The starting design is a 64-residue minibinder that lays one strand along a groove in its target and folds a long helix back over it. The target is a Spore coat protein U/FanG domain-containing protein from Sphingomonadaceae, possibly a single domain of it.

Target sequence: MKKMILASAAAMLVASPAFAANSATDQFQINAQIPETCTMQNVSDVNLGALNISTTAGNGALLLSSDATLNTNQFWVSCNKQNQMTLSGPATLQGSRAFQAGVDDAGFTDKLNYRVEALNYFTSGSQPSYSSANGAQNQTSRGPVHRQVRLAAKVLSSENTLRPLAGNYTGTVTVTVQTAL

Starting binder: VVFNYQQTKTFLIIANAGGDSDDDKKKIKKAKKKRKKLQKKQDQQQQQQQQQQQQQLQELLRRR

Modelled complex:
Amino acid sequence: MKKMILASAAAMLVASPAFAANSATDQFQINAQIPETCTMQNVSDVNLGALNISTTAGNGALLLSSDATLNTNQFWVSCNKQNQMTLSGPATLQGSRAFQAGVDDAGFTDKLNYRVEALNYFTSGSQPSYSSANGAQNQTSRGPVHRQVRLAAKVLSSENTLRPLAGNYTGTVTVTVQTAL
Amino acid sequence: VVFNYQQTKTFLIIANAGGDSDDDKKKIKKAKKKRKKLQKKQDQQQQQQQQQQQQQLQELLRRR
Repeated sequence: MKKMILASAAAMLVASPAFAANSATDQFQINAQIPETCTMQNVSDVNLGALNISTTAGNGALLLSSDATLNTNQFWVSCNKQNQMTLSGPATLQGSRAFQAGVDDAGFTDKLNYRVEALNYFTSGSQPSYSSANGAQNQTSRGPVHRQVRLAAKVLSSENTLRPLAGNYTGTVTVTVQTAL
Repeated sequence: VVFNYQQTKTFLIIANAGGDSDDDKKKIKKAKKKRKKLQKKQDQQQQQQQQQQQQQLQELLRRR
């Protein structure tokens, strides 16, 4: 009787579900890739219009009497990786009539100093910019972006101390967004 | 050297300091045309970049 009890207990342990591995597993790879990319909407031209010049006779005649500023459209900037916005352009806006030394008095100019400043590319702080005085500024990289940006174009009286010759002043500005390391 | 994917846009700044002769209007029109030509060239370069990326991906997948 004692030997059959031990045999019965051993048989019950062998029949336990601990050996019931009625499963098979296999694995396969799923491969996908998202390429690094940036997209940017078109940027509108900016027409600052007629600049204010002094029509009061005297020493300050024909100098800029106020600042001019206008924003571009809002445009989406989207990058899925670390990226950098760069602004570049001519050193000055060029007037339609060139200054003629020996003909024009020295107090006149055919060039206007200007600024372009991004708005809303960084979440806070200084934005990417370009200016006649300082060139490229704050053009550092940031993490992935999906923001509506605009650019402020400015002609400041404090930065233009000569009398602009009559005419239209133009410059082409380039905005580049590219992925970075 | 690391290849970066990029988007480039151009825009024109115009300001007037009096006088709007027919010559000034022609110069503005010429400036707008030059800007549009530059933008078209940059768009073509961006398309070439995208095509190169697709070719590189297809080449990698074919080798596997």

The binder strand forms backbone hydrogen bonds with both sides of the groove, pointing F11 and I13 into the target's hydrophobic interior. All structures here are modeled, so every effect on binding is a prediction, not a measurement. Each step mutates the working design, the best binder so far.

## Step 1: Y5K+L38P

Binder loop residue Y5 rests against target E36, while L38, in the helix, has no steady target contact. What does Y5K+L38P do?

Predicted binding is essentially unchanged, and the starting design stays. K5 forms a salt bridge with target E36, but exposed charge pairs are often worth little.

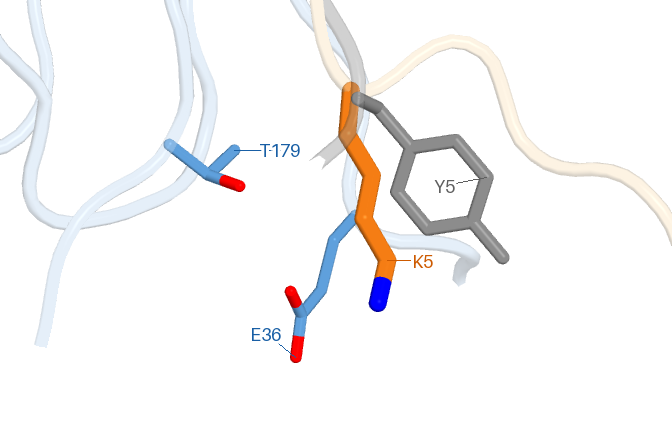
Y5K beside target E36 and T179, with the old side chain gray, the new one orange and target residues blue. Throughout, dashed lines are the polar contacts of just the one model drawn; a bond that most other predictions lack is treated as absent in the text.

## Step 2: I13V+D24R

Binder I13 sits among target L93, Y114, A153 and V173, and helix residue D24 hydrogen-bonds to target S96. How does I13V+D24R fare?

The pair is expected to reduce affinity and is dropped. The shorter V13 loses target Y114 and V173, and R24 trades S96 for N168. An underfilled pocket is plausible, though either mutation could be responsible.

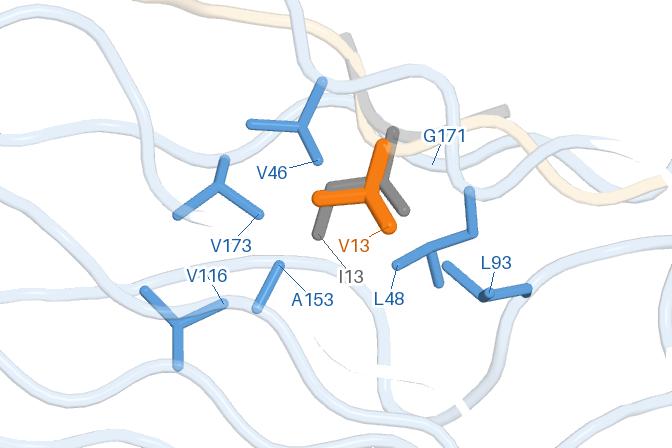
I13V among target L93, A153 and V173.

## Step 3: N4Y+L57I

Binder loop residue N4 grazes target T179, and helix residue L57 meets target Q33. What follows from N4Y+L57I?

Predicted binding is about the same, so neither is kept. Y4 hydrogen-bonds to target Q178 and I57 adds P35, contacts perhaps too peripheral to matter.

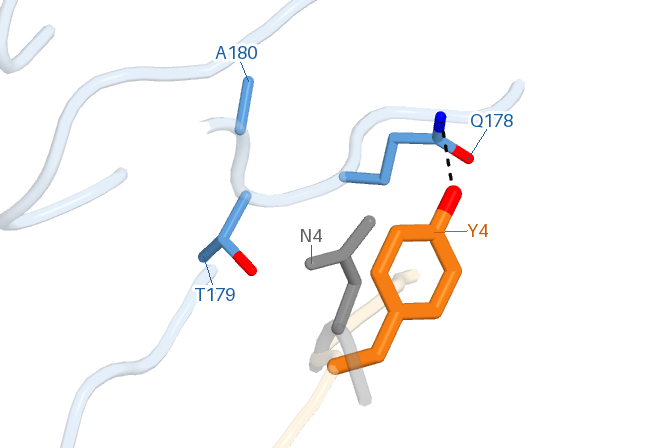
N4Y near target Q178 and T179.

## Step 4: A17V

At the strand's end, binder A17 touches target P164 and Y169. Does the larger side chain of A17V matter?

It is computed to be roughly neutral and is set aside. V17 adds target L51, I53 and A166, but binder G18 loses its backbone bond to target G167, possibly offsetting the packing.

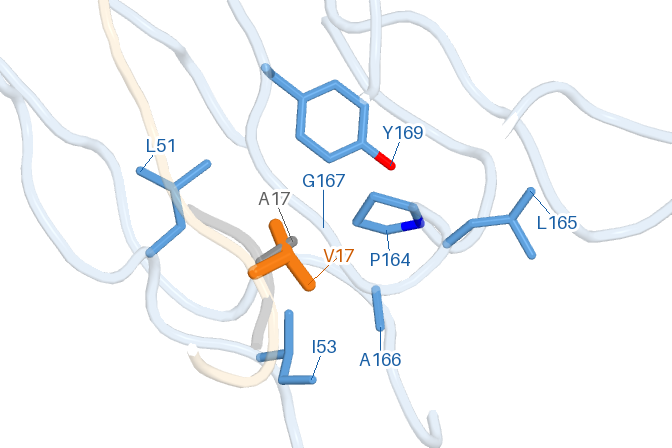
A17V amid target L51, I53, P164 and Y169.

## Step 5: Y5F+Q6P+T8S+I28L

Binder Y5 contacts target E36 and T179, Q6 lies against T176 and Q178, strand residue T8 hydrogen-bonds to T176, and helix residue I28 meets N168. What comes of Y5F+Q6P+T8S+I28L?

The result is a predicted gain, and all four enter the working design. S8 keeps its hydrogen bond and binder N4 gains one to target T179, yet F5, P6 and L28 only skim the target. These contacts do not clearly explain the result.

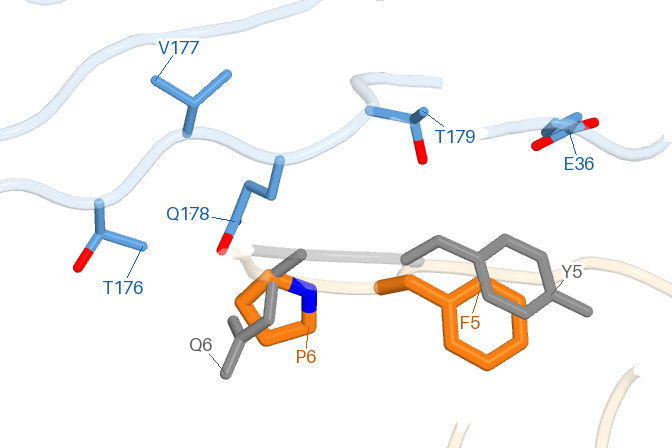
Y5F+Q6P near target E36 and T176 through T179.

## Step 6: L57F

Binder L57 now lies against target Q33 and P35. How does an aromatic ring, L57F, compare?

Predicted binding holds level, and leucine stays. F57 contacts only Q33, suggesting that this site has little use for bulk.

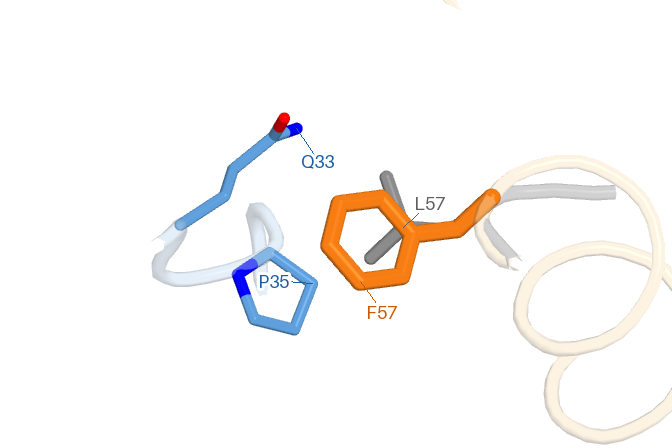
L57F beside target Q33 and P35.

## Step 7: K27F

Binder helix residue K27 touches target S96 and hydrogen-bonds to its backbone. What happens with K27F?

Predicted binding is stronger, and F27 is carried forward. The ring spreads across target G95, S96, N168 and T170. Even polar residues offer carbon surfaces, and covering them probably outweighs the lost hydrogen bond.

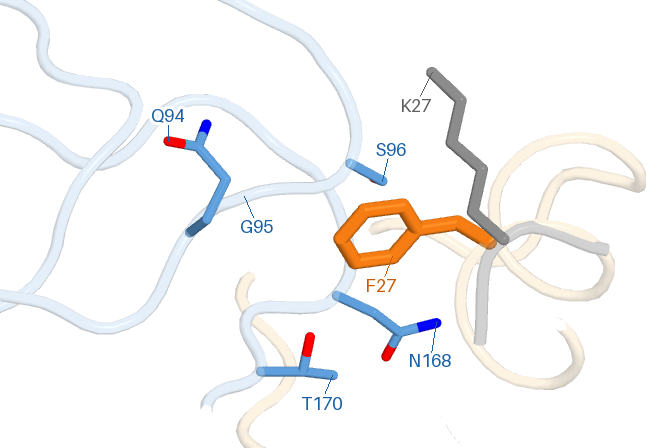
K27F beside target G95, S96, N168 and T170.

## Step 8: N4I+F5P+P6Q+F27D

Binder N4 and P6 contact target Q178, F5 brushes the same stretch, and F27 covers the patch around target S96. Where does N4I+F5P+P6Q+F27D lead?

It brings a predicted loss and is discarded. P5 and Q6 add contacts, but D27 retains only target S96. Losing the ring is a likely cause, though it is not isolated here.

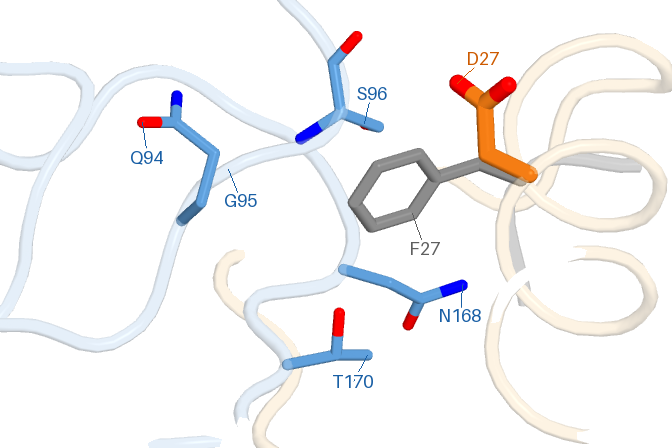
F27D near target G95, S96, N168 and T170.

## Step 9: L60V

Late in the helix, binder L60 makes glancing contact with target Q33. Does L60V change anything?

Predicted affinity hardly moves, and L60 remains. V60 is just as marginal a contact, which probably explains the indifference.

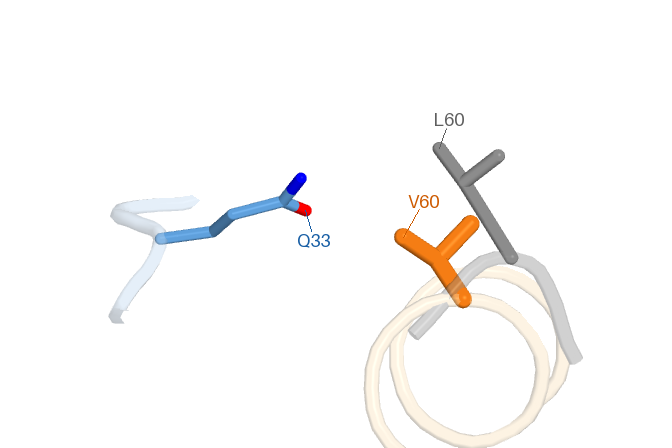
L60V near target Q33.

## Step 10: P6Q+R64Q

Binder P6 touches target Q178, while the terminal R64 has no lasting target partner. What is the effect of P6Q+R64Q?

The pair leaves predicted binding about unchanged and is not adopted. Q6 adds target T176, binder F5 gains contacts, and Q64 stays free. Extra contacts in this early loop again seem to count for little.

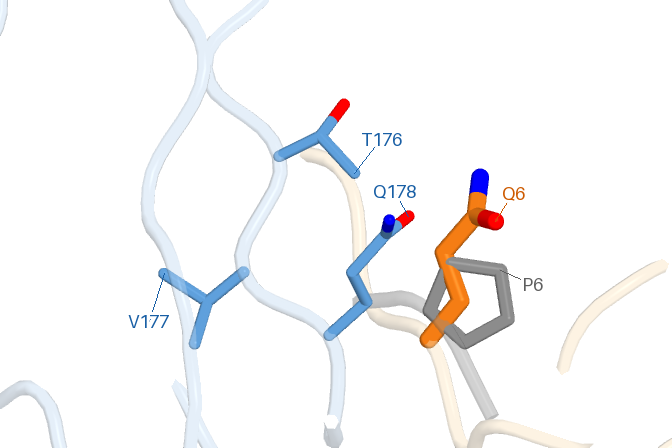
P6Q beside target T176, V177 and Q178.

## Step 11: A17M+R35K

Binder A17 sits by target P164 and Y169, while helix residue R35 forms a salt bridge with target D45 and touches T172. How does A17M+R35K turn out?

It is computed to be unfavorable and is rejected. M17 reaches the residues valine did, and K35 keeps the salt bridge, so the contacts offer no clear explanation. Methionine may crowd the site, or lysine may replace arginine imperfectly.

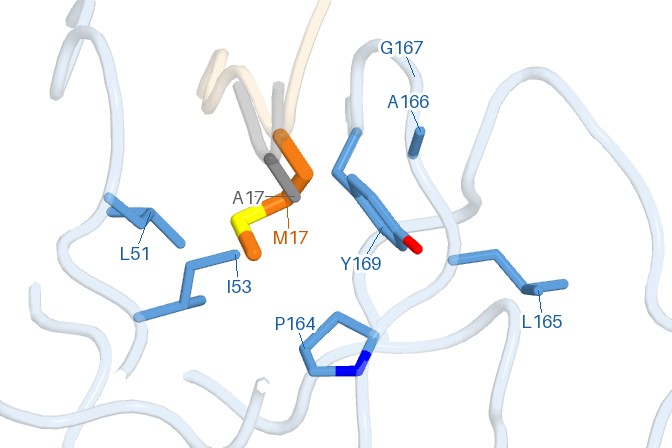
A17M amid target L51, I53, P164 and Y169.

## Step 12: Q7L+L12N

In the binder strand, Q7 lies against target T39 and M40, and L12 against D45 and T172. What does Q7L+L12N bring?

Predicted binding is reduced, so the working design stands. L7 adds target C38, while N12 exchanges leucine's packing for a hydrogen bond to T172. That lost nonpolar contact may be the cost.

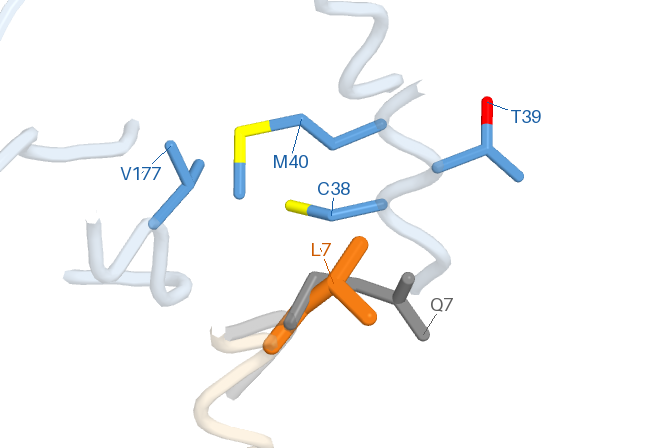
Q7L beside target C38, T39 and M40.

## Step 13: K9R+R35P

Binder strand residue K9 runs along target M40, Q41 and N42, and R35 pairs with target D45. What should we expect from K9R+R35P?

Predicted binding is weaker, and neither is retained. R9 adds hydrogen bonds to the target backbone, but P35 loses the salt bridge. Since proline also tends to disrupt helices, it is the likelier cause.

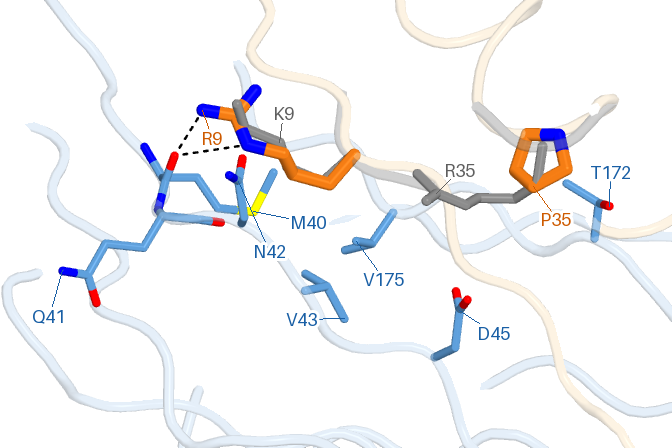
K9R+R35P with target M40, Q41, N42, D45 and T172.

## Step 14: K9V+L12V+A15Y+A17Q

Along the binder strand, K9 hydrogen-bonds to target N42, L12 touches D45 and T172, A15 faces L48 and L51, and A17 meets P164 and Y169. How does the design respond to K9V+L12V+A15Y+A17Q?

The predicted loss is large, and the set is dropped. The variant cannot be placed reliably on the target, so its contacts are unknown. Tyrosine may overfill the space at position 15, but any of the four could contribute.

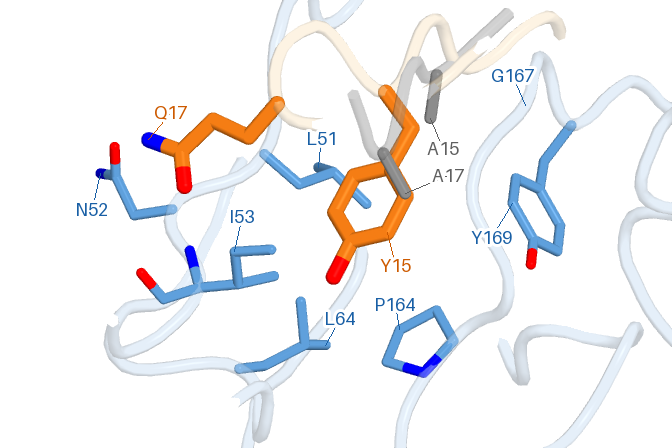
A15Y+A17Q, laid onto the earlier design's pose, near target L51, I53, P164 and Y169.

## Step 15: F27P

Binder F27 covers target G95, S96, N168 and T170. What does F27P do here?

Predicted binding is far weaker, and phenylalanine stays. P27 reaches only S96, so the mutation probably sacrifices a valuable surface and may distort the helix too.

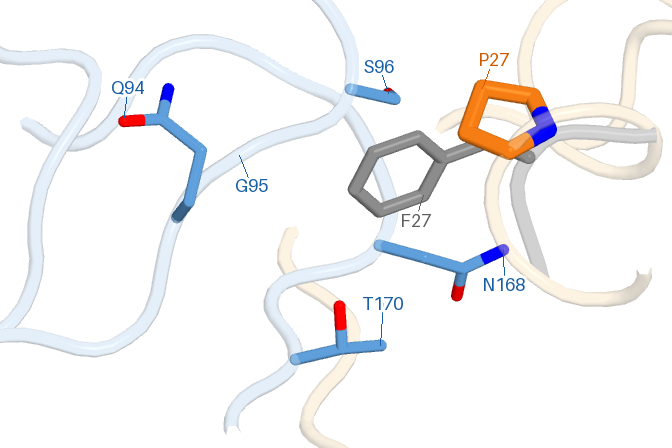
F27P near target G95, S96, N168 and T170.

## Step 16: A17V+R64Q

Binder A17 still touches target P164 and Y169, and R64 remains unengaged. What happens with A17V+R64Q?

The pair is expected to enhance affinity and joins the working design. V17 adds target L51, I53 and A166, and Q64 hydrogen-bonds to target N31. Both mutations appeared in earlier neutral steps, so the benefit may depend on their pairing or on the surrounding sequence.

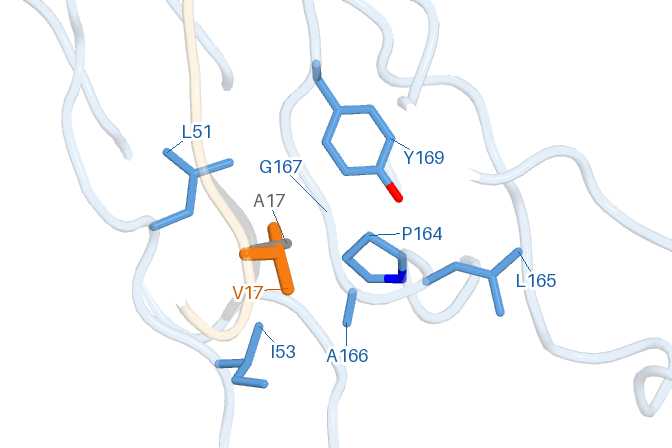
A17V among target L51, I53, P164, A166 and Y169.

## Step 17: L12V

Binder L12 spans target D45 and T172. How does the shorter side chain of L12V compare?

Predicted binding is sharply reduced, and leucine is retained. V12 keeps the backbone bonds but contacts target T170 instead of T172, and the far end of the helix loses contacts. Leucine's reach may matter, though these shifts hardly explain so large an effect.

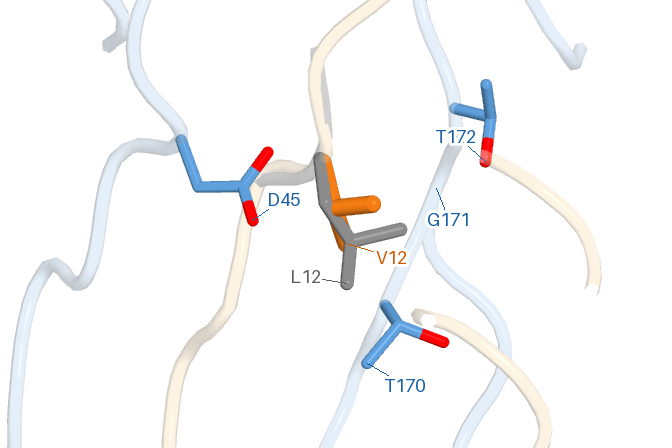
L12V beside target D45, T170 and T172.

## What this target wants

The best design carries Y5F+Q6P+T8S+A17V+K27F+I28L+R64Q. Its predicted binding is far stronger than the starting design's, and its interface is modeled with confidence.

Final binder: VVFNFPQSKTFLIIANVGGDSDDDKKFLKKAKKKRKKLQKKQDQQQQQQQQQQQQQLQELLRRQ

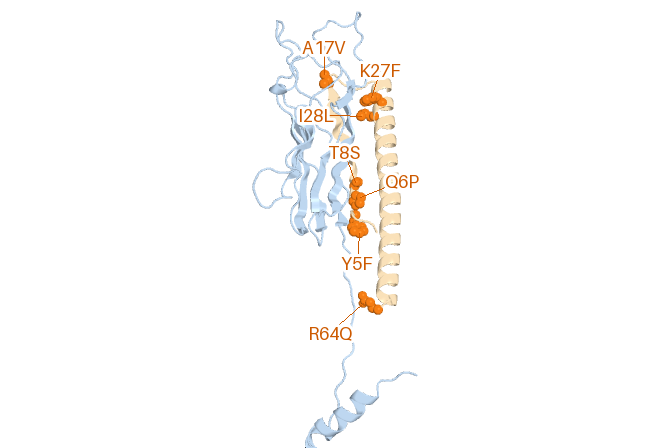
The final complex, with the target pale blue, the binder pale orange and side chains that differ from the start as orange spheres.

The predictions favor a binder strand, residues 7 to 17, hydrogen-bonded to both sides of the groove. Hydrophobic F11 and I13 fill the interior, although F11 was never varied. Leucine is preferred at binder position 12, small alanine appears to suit 15, and valine fits the nonpolar pocket at 17.

On the binder helix, the predictions favor phenylalanine at 27, over target G95, S96, N168 and T170, and probably arginine at 35, opposite target D45. The early loop and helix positions 57 and 60 are more permissive, and added contacts there need not improve predicted binding.

The clearest mutations to avoid are L12V and F27P. Combined mutations also caution, less firmly, against a polar residue at 12, a smaller one at 13, bulk at 15, long side chains at 17, aspartate at 27 and proline at 35.